The binder covers a patch of β-strands and neighbouring loops on its target, a thioesterase domain-containing protein. Valines and a phenylalanine give the strands a nonpolar face, with polar and charged side chains nearby.

Target sequence: MSQPEHLRSDYRHFQPITTRWHDNDIYGHVNNVVYYGYFDSAVNAYLIERGGLDIHEGGVVGFVVSSSCDYFASIAFPDRIEVGLRVGKLGNSSVQYELAIFKQGEDEACAAGRFVHVFVDRESNRPVPIPEALRAALAELVVAG

Starting minibinder, 63 residues: SIKDFKLEDFKKLSKKEQKQFLEYLKEQAIKNGFSEEETDSIMKFFADQPEFVFEFFKQELFN

The two are predicted to dock like this:
Amino acid sequence: MSQPEHLRSDYRHFQPITTRWHDNDIYGHVNNVVYYGYFDSAVNAYLIERGGLDIHEGGVVGFVVSSSCDYFASIAFPDRIEVGLRVGKLGNSSVQYELAIFKQGEDEACAAGRFVHVFVDRESNRPVPIPEALRAALAELVVAG
Amino acid sequence: SIKDFKLEDFKKLSKKEQKQFLEYLKEQAIKNGFSEEETDSIMKFFADQPEFVFEFFKQELFN
């Protein structure tokens, strides 16, 4: 059997996420499309709170150019969950985020995702180097390969 | 040297030459730790702006 690849101890930052009644689909579980919203919220909360991303006045924004998710176990409202976050690759203008969903008290992930941001100038959409404050915050999450 | 090749030099290339050069830069990025999936996604996202793809790879390879 393969080893568990997505344990809580493998992640560097955790964002609590409140599941909502309407996150459940007709089958009684959180719909897969909602997972991307959880991931997106966790990444952007980190960038804002730890990295100083200025979503209103800043000249640099992160675009998601690629995303994927593997699903291992279902989640449902009113489960208490968090998104685990780590950085697999910190490039000059890009970041590969590795994300996972954990139910409260559980060490194995229910899902694992990957987002790729490219940081761009807000006006021109040209790729730009990651601003220093954001880079420093992201560097705290980098894991060896 | 590739690291001395500027955006202005890239813009002077024909469309065919630009495409070939970007594929070369993609190959170099893969050698430097990008996955093929990741590099393909970036090229697709900026497909209408080849100079943005050039700038992206140049920054990733040579800072």

The binder meets this surface mainly through its third and fourth helices. All structures and binding outcomes here are computational estimates, with no measurement behind them. Each variant is made from, and compared with, the best design so far, called the working design.

## Variant 1: E60I

Glu60, on binder helix 4, lies against target Gly91 and Asn92 and hydrogen-bonds to the backbone from Asn92 to Ser94, as well as to the Ser93 and Ser94 side chains. With E60I, predicted affinity falls sharply. The binder can no longer be placed reliably, probably because isoleucine's side chain cannot accept any of those hydrogen bonds.

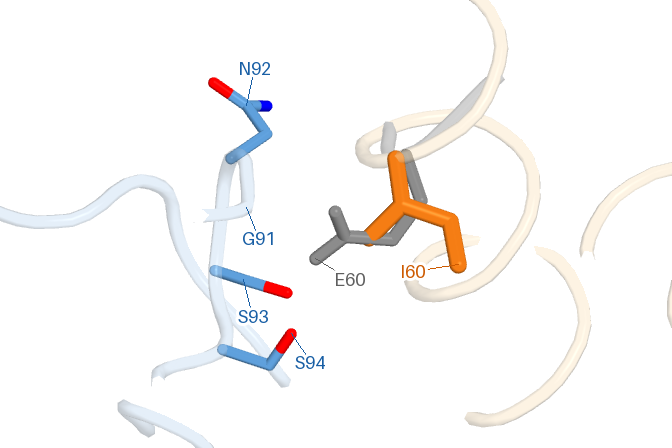
E60I laid onto the earlier pose, with the old side chain gray, the new one orange, and target Gly91, Asn92, Ser93 and Ser94 blue. Only one of the repeated predictions is pictured each time, with dashes for its possible hydrogen bonds; the description keeps to bonds found in a majority of the models.

## Variant 2: E38Q and E55R

E38Q neutralizes a helix 3 glutamate touching target Val116, while E55R reverses a helix 4 charge paired with target Arg126. The pair is predicted to weaken binding, and the pose becomes uncertain. Repulsion between the arginines is plausible, but the two mutations' effects cannot be separated.

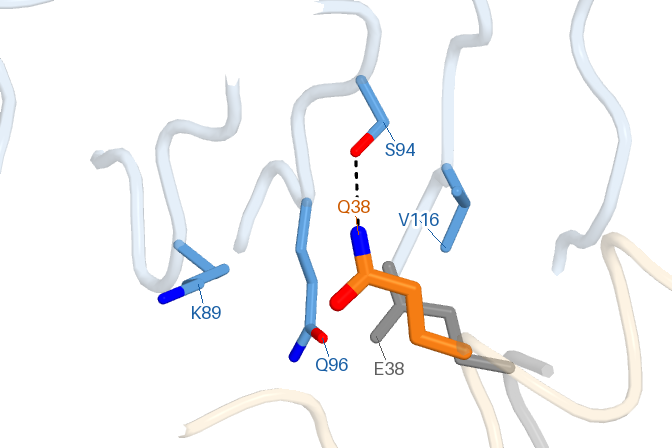
E38Q with target Lys89, Ser94, Gln96 and Val116.

## Variant 3: F46K

F46K replaces a helix 3 ring resting on target Val118, Val120 and Pro127. This variant is a poorer predicted binder. No dependable pose emerges, but burying a charge among nonpolar residues is likely to be costly.

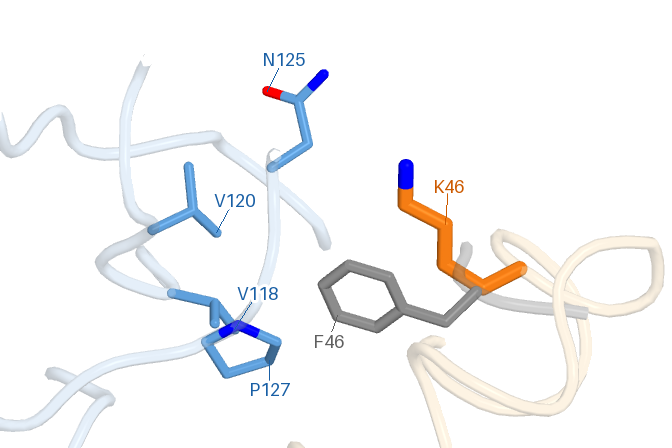
F46K with target Val118, Val120, Asn125 and Pro127.

## Variant 4: E60L

E60L puts leucine where glutamate hydrogen-bonds to target Asn92, Ser93 and Ser94. The mutation is predicted to be strongly deleterious and leaves the binding mode unresolved. Two differently branched hydrocarbons fare alike here, which suggests that the missing polar group is the problem.

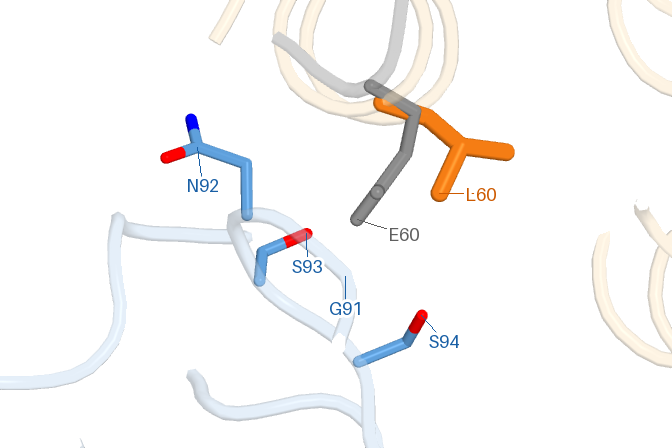
E60L laid onto the earlier pose, with target Gly91, Asn92, Ser93 and Ser94.

## Variant 5: E38F

Binder Glu38 leans on target Val116, and E38F gives it an aromatic ring. By the model, the result is less likely to bind, and its contacts are uncertain. Although valine is a natural partner for a ring, this spot may prefer a slimmer or negatively charged side chain.

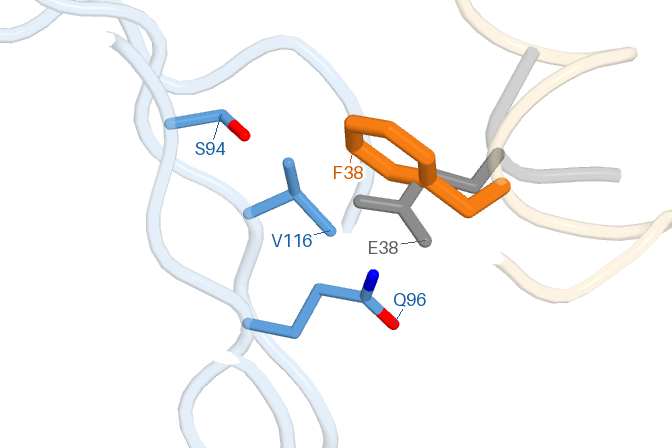
E38F with target Ser94, Gln96 and Val116.

## Variant 6: V53G

V53G removes a helix 4 side chain that has no consistent contact with the target. Predicted affinity rises, and this becomes the working design. Gly53 finds no lasting partner either, and binder Glu60 loses its hydrogen bond to the target's Ser93 side chain. The contacts do not explain the gain, which comes despite glycine's tendency to destabilize helices.

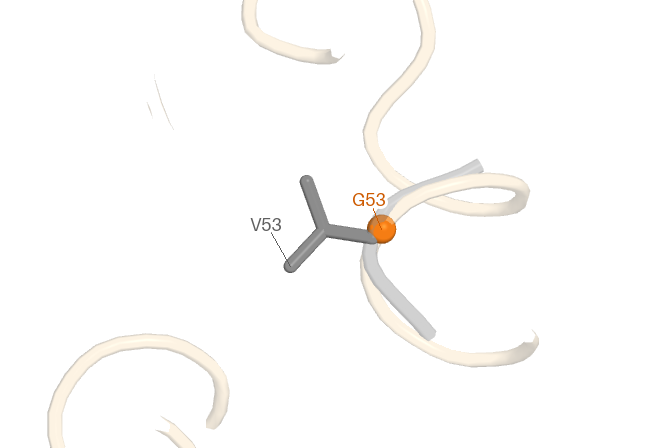
V53G, with no target residue near enough to draw.

## Variant 7: E38Y

In the new working design, Glu38 touches target Val116, hydrogen-bonds to Gln96 and forms a salt bridge with Arg114. E38Y is predicted to weaken binding greatly. Tyrosine keeps the Val116 contact and bonds to target Ser94, but gives up Gln96 and Arg114. As with phenylalanine, a bulky neutral ring seems a poor substitute for the carboxylate.

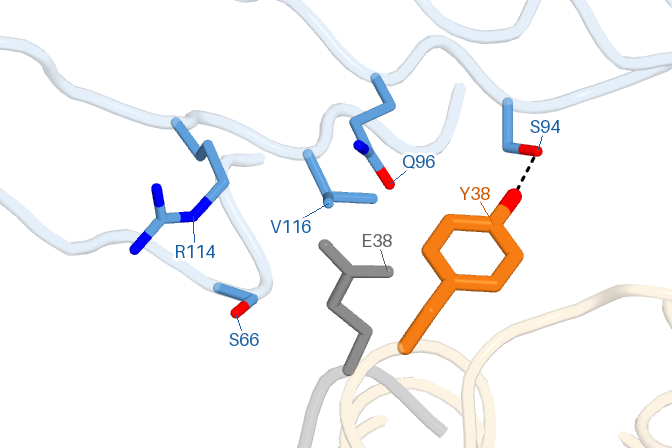
E38Y with target Ser66, Ser94, Gln96, Arg114 and Val116.

## Variant 8: F46V

F46V shrinks the binder side chain covering target Val118 and Pro127 while keeping it nonpolar. Predicted affinity falls steeply, with no clear placement of the binder. Taken with the lysine result, this suggests that the position needs reach as well as hydrophobicity.

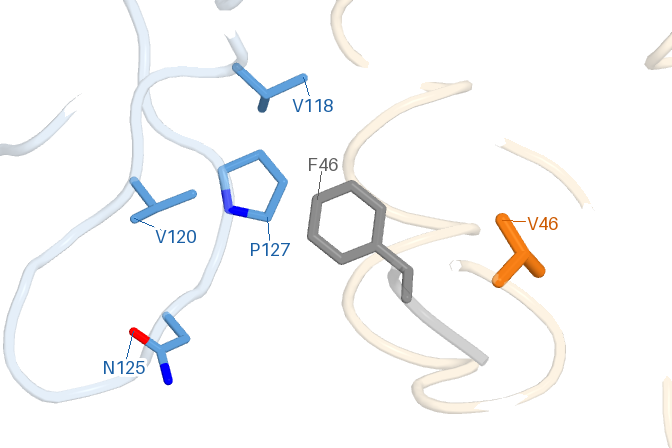
F46V with target Val118, Val120, Asn125 and Pro127.

## Variant 9: E38Y and M43F

E38Y again replaces the partner of target Gln96, Arg114 and Val116, now alongside M43F, at a helix 3 position with no regular target contact. The combination is a much poorer predicted binder.

Tyr38 touches target Lys89, Ser94, Gln96 and Val116 and hydrogen-bonds to Ser94, while Phe43 gains no stable contact. Binder Glu60 loses its bonds to Ser94, and binder Asn32 its backbone bond to Lys89. The ring may gain its contacts at its neighbours' expense.

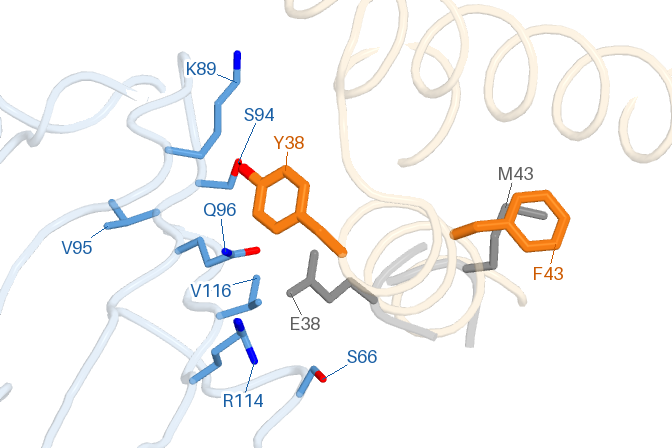
E38Y and M43F with target residues including Lys89, Ser94, Gln96, Arg114 and Val116.

## Variant 10: E55D and F56L

On helix 4, E55D shortens the acid paired with target Arg126, and F56L removes a ring lying against target Ser93, Ser94, Val118 and Pro127. Together they are predicted to be highly deleterious. The modelled pose is unreliable. Either smaller side chain might fall short of its partners, and neither is tested alone.

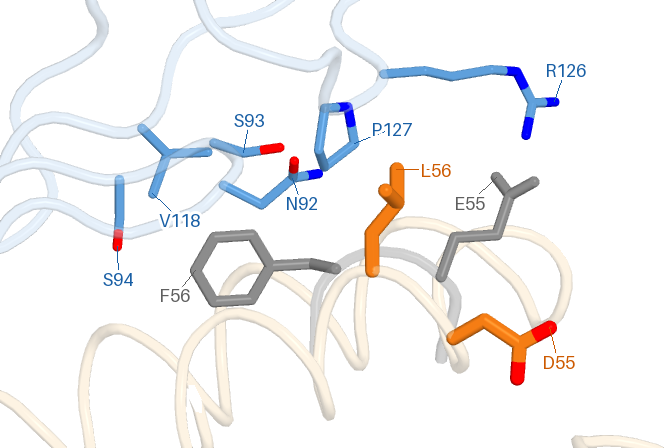
F56L and E55D with target Asn92, Ser93, Ser94, Val118, Arg126 and Pro127.

## Variant 11: F52Y and E60Q

F52Y adds a hydroxyl to the helix 4 ring on target Asn125, Arg126 and Pro127. E60Q makes an amide of the acid bonded to target Asn92 through Ser94. Predicted affinity falls.

Tyr52 keeps the ring's partners, but Gln60 retains only a bond to the Asn92 backbone. Elsewhere, binder Ser41 gains contact with target Val65, and binder Gln59 stops resting on Asn92. The depleted network at position 60 is the likelier cause, though the pairing leaves this unproven.

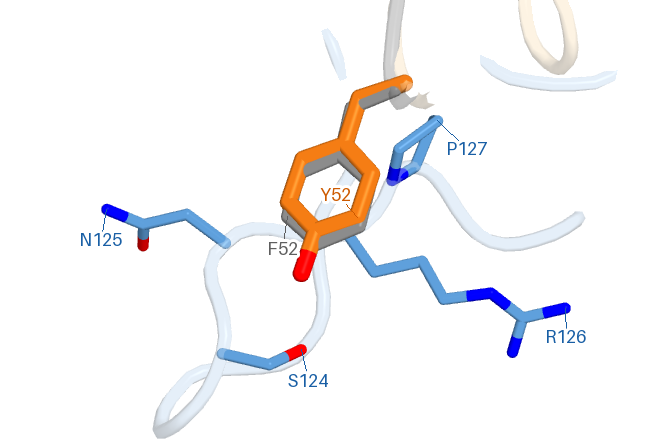
F52Y with target Ser124, Asn125, Arg126 and Pro127.

## Variant 12: F52Q

F52Q exchanges the ring spanning target Asn125 to Pro127 for a flexible, polar side chain. The model makes this variant far less likely to bind. Gln52 still reaches Arg126 and Pro127 but loses Asn125, so a broad, flat surface probably fits this loop better.

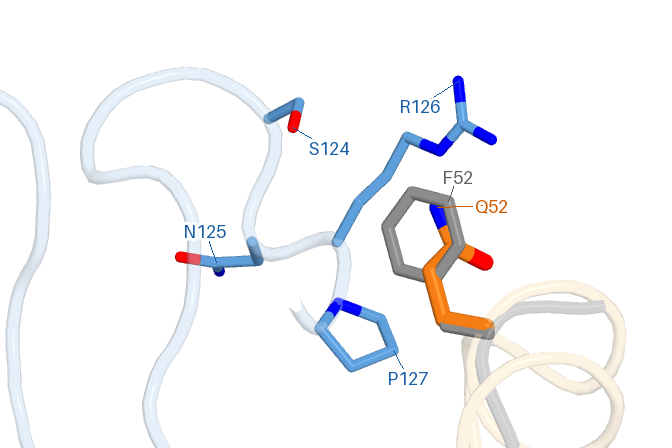
F52Q with target Ser124, Asn125, Arg126 and Pro127.

## Variant 13: F34L

Phe34, in the binder loop before helix 3, sits against target Lys89. F34L is predicted to weaken binding. Leucine still touches Lys89, and binder Ser41 gains contact with target Val65, but binder Asn32 loses its bond to Lys89, Glu38 its salt bridge to target Arg114, and Gln59 its packing against target Asn92. The ring may help position the wider interface.

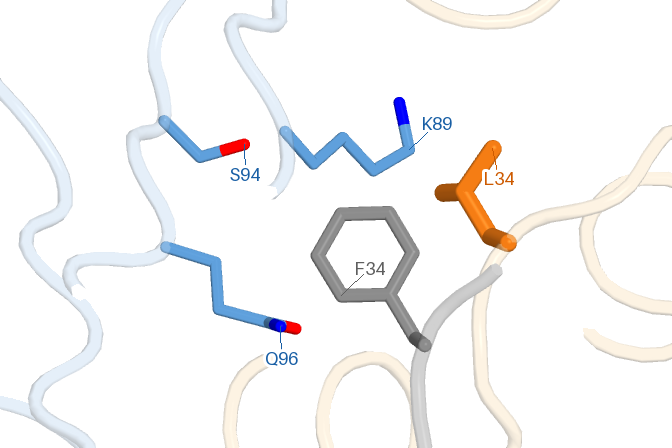
F34L with target Lys89, Ser94 and Gln96.

## Variant 14: Q20E and S41G

Q20E adds a charge on helix 2, at a position with no persistent target contact. S41G removes a helix 3 hydroxyl that bonds to the backbone of target Val65. The result is a better predicted binder, and both mutations join the working design.

Glu20 stays out of the interface, Gly41 only grazes Val65, and binder Glu38 gains contact with target Ser66. Glycine may let the helix settle differently against the strand, but the added charge could also contribute.

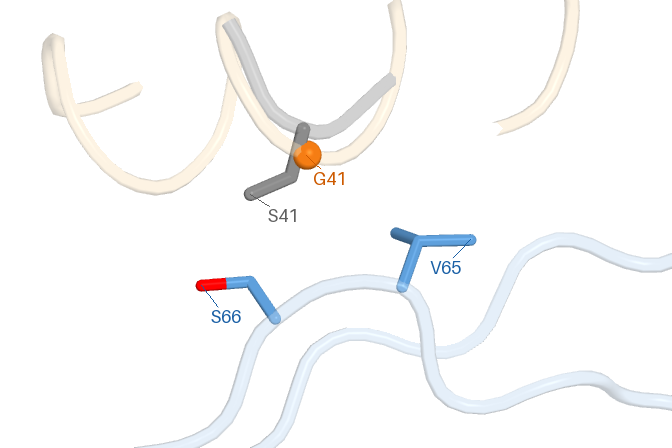
S41G with target Val65 and Ser66.

## Variant 15: F34I

F34I substitutes a β-branched side chain for the ring beside target Lys89. Predicted affinity drops markedly. Ile34 still meets Lys89, but binder Glu38 trades target Ser66 and Gln96 for Lys89 and Ser94. Binder Gly33 loses its backbone bond to Gln96, while binder Glu37 gains a salt bridge to target Arg114. As with leucine, losing the ring appears to rearrange nearby contacts, and the new salt bridges do not compensate.

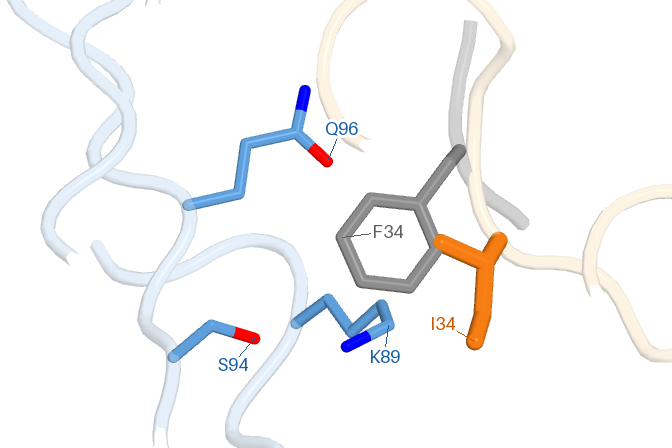
F34I with target Lys89, Ser94 and Gln96.

## Variant 16: Q59G

Gln59, on binder helix 4, touches and hydrogen-bonds to target Asn92. Removing its side chain with Q59G is predicted to be beneficial, and the mutation is kept. Gly59 merely brushes Asn92, and binder Asn63 also loses its bond to that residue. Relief of crowding is possible, but the contacts alone do not account for the improvement.

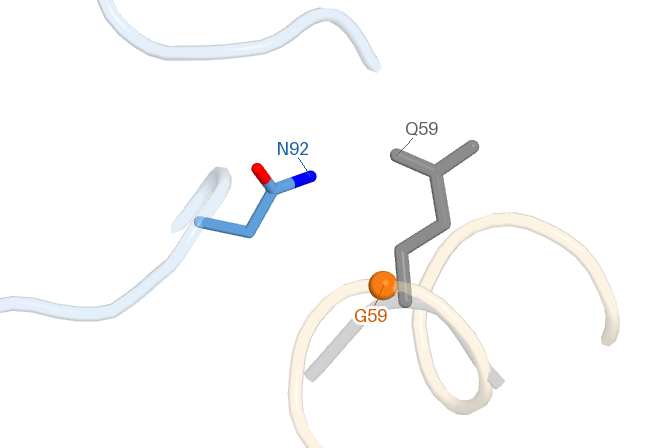
Q59G with target Asn92.

## The resulting design

The best design carries Q20E, S41G, V53G and Q59G. It is a far better predicted binder than the starting design, and its interface is modelled with confidence.

Final sequence: SIKDFKLEDFKKLSKKEQKEFLEYLKEQAIKNGFSEEETDGIMKFFADQPEFGFEFFKGELFN

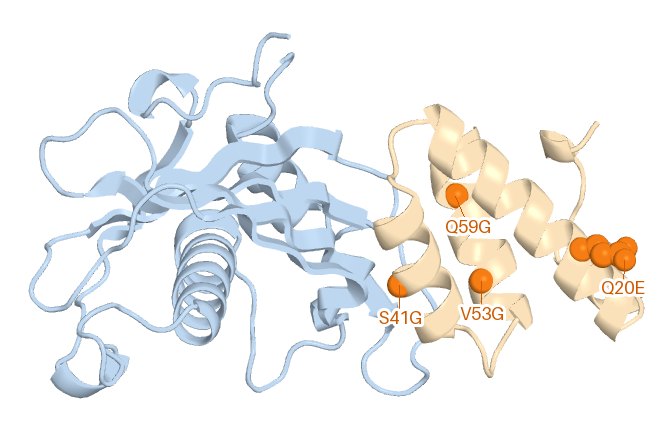
The final complex, with the target pale blue, the binder pale orange and the changed side chains as orange spheres.

For this target, the predictions favor large aromatic side chains on the binder: Phe46 and Phe56 over target Val118 and Pro127, Phe52 along the target loop from Asn125 to Pro127, and Phe34 against target Lys89. The case for Phe56 rests on a double mutation. Binder Phe45 covers target Phe63, Val65 and Val120 but is never varied.

They also favor glutamates at the polar sites, with binder Glu60 bonding to target Asn92 through Ser94, and binder Glu38 reaching target Gln96 beside Val116. Binder Glu55 keeps its salt bridge with target Arg126, though its contribution is not isolated.

The predicted gains come outside this core, with glycine at binder positions 53 and 59, and at 41 together with Glu20. Their causes are unclear, so they do not argue for glycine in helices generally. The predictions favor exploring such peripheral positions while avoiding smaller or polar replacements for the rings, hydrocarbon side chains at position 60 and aromatic ones at position 38.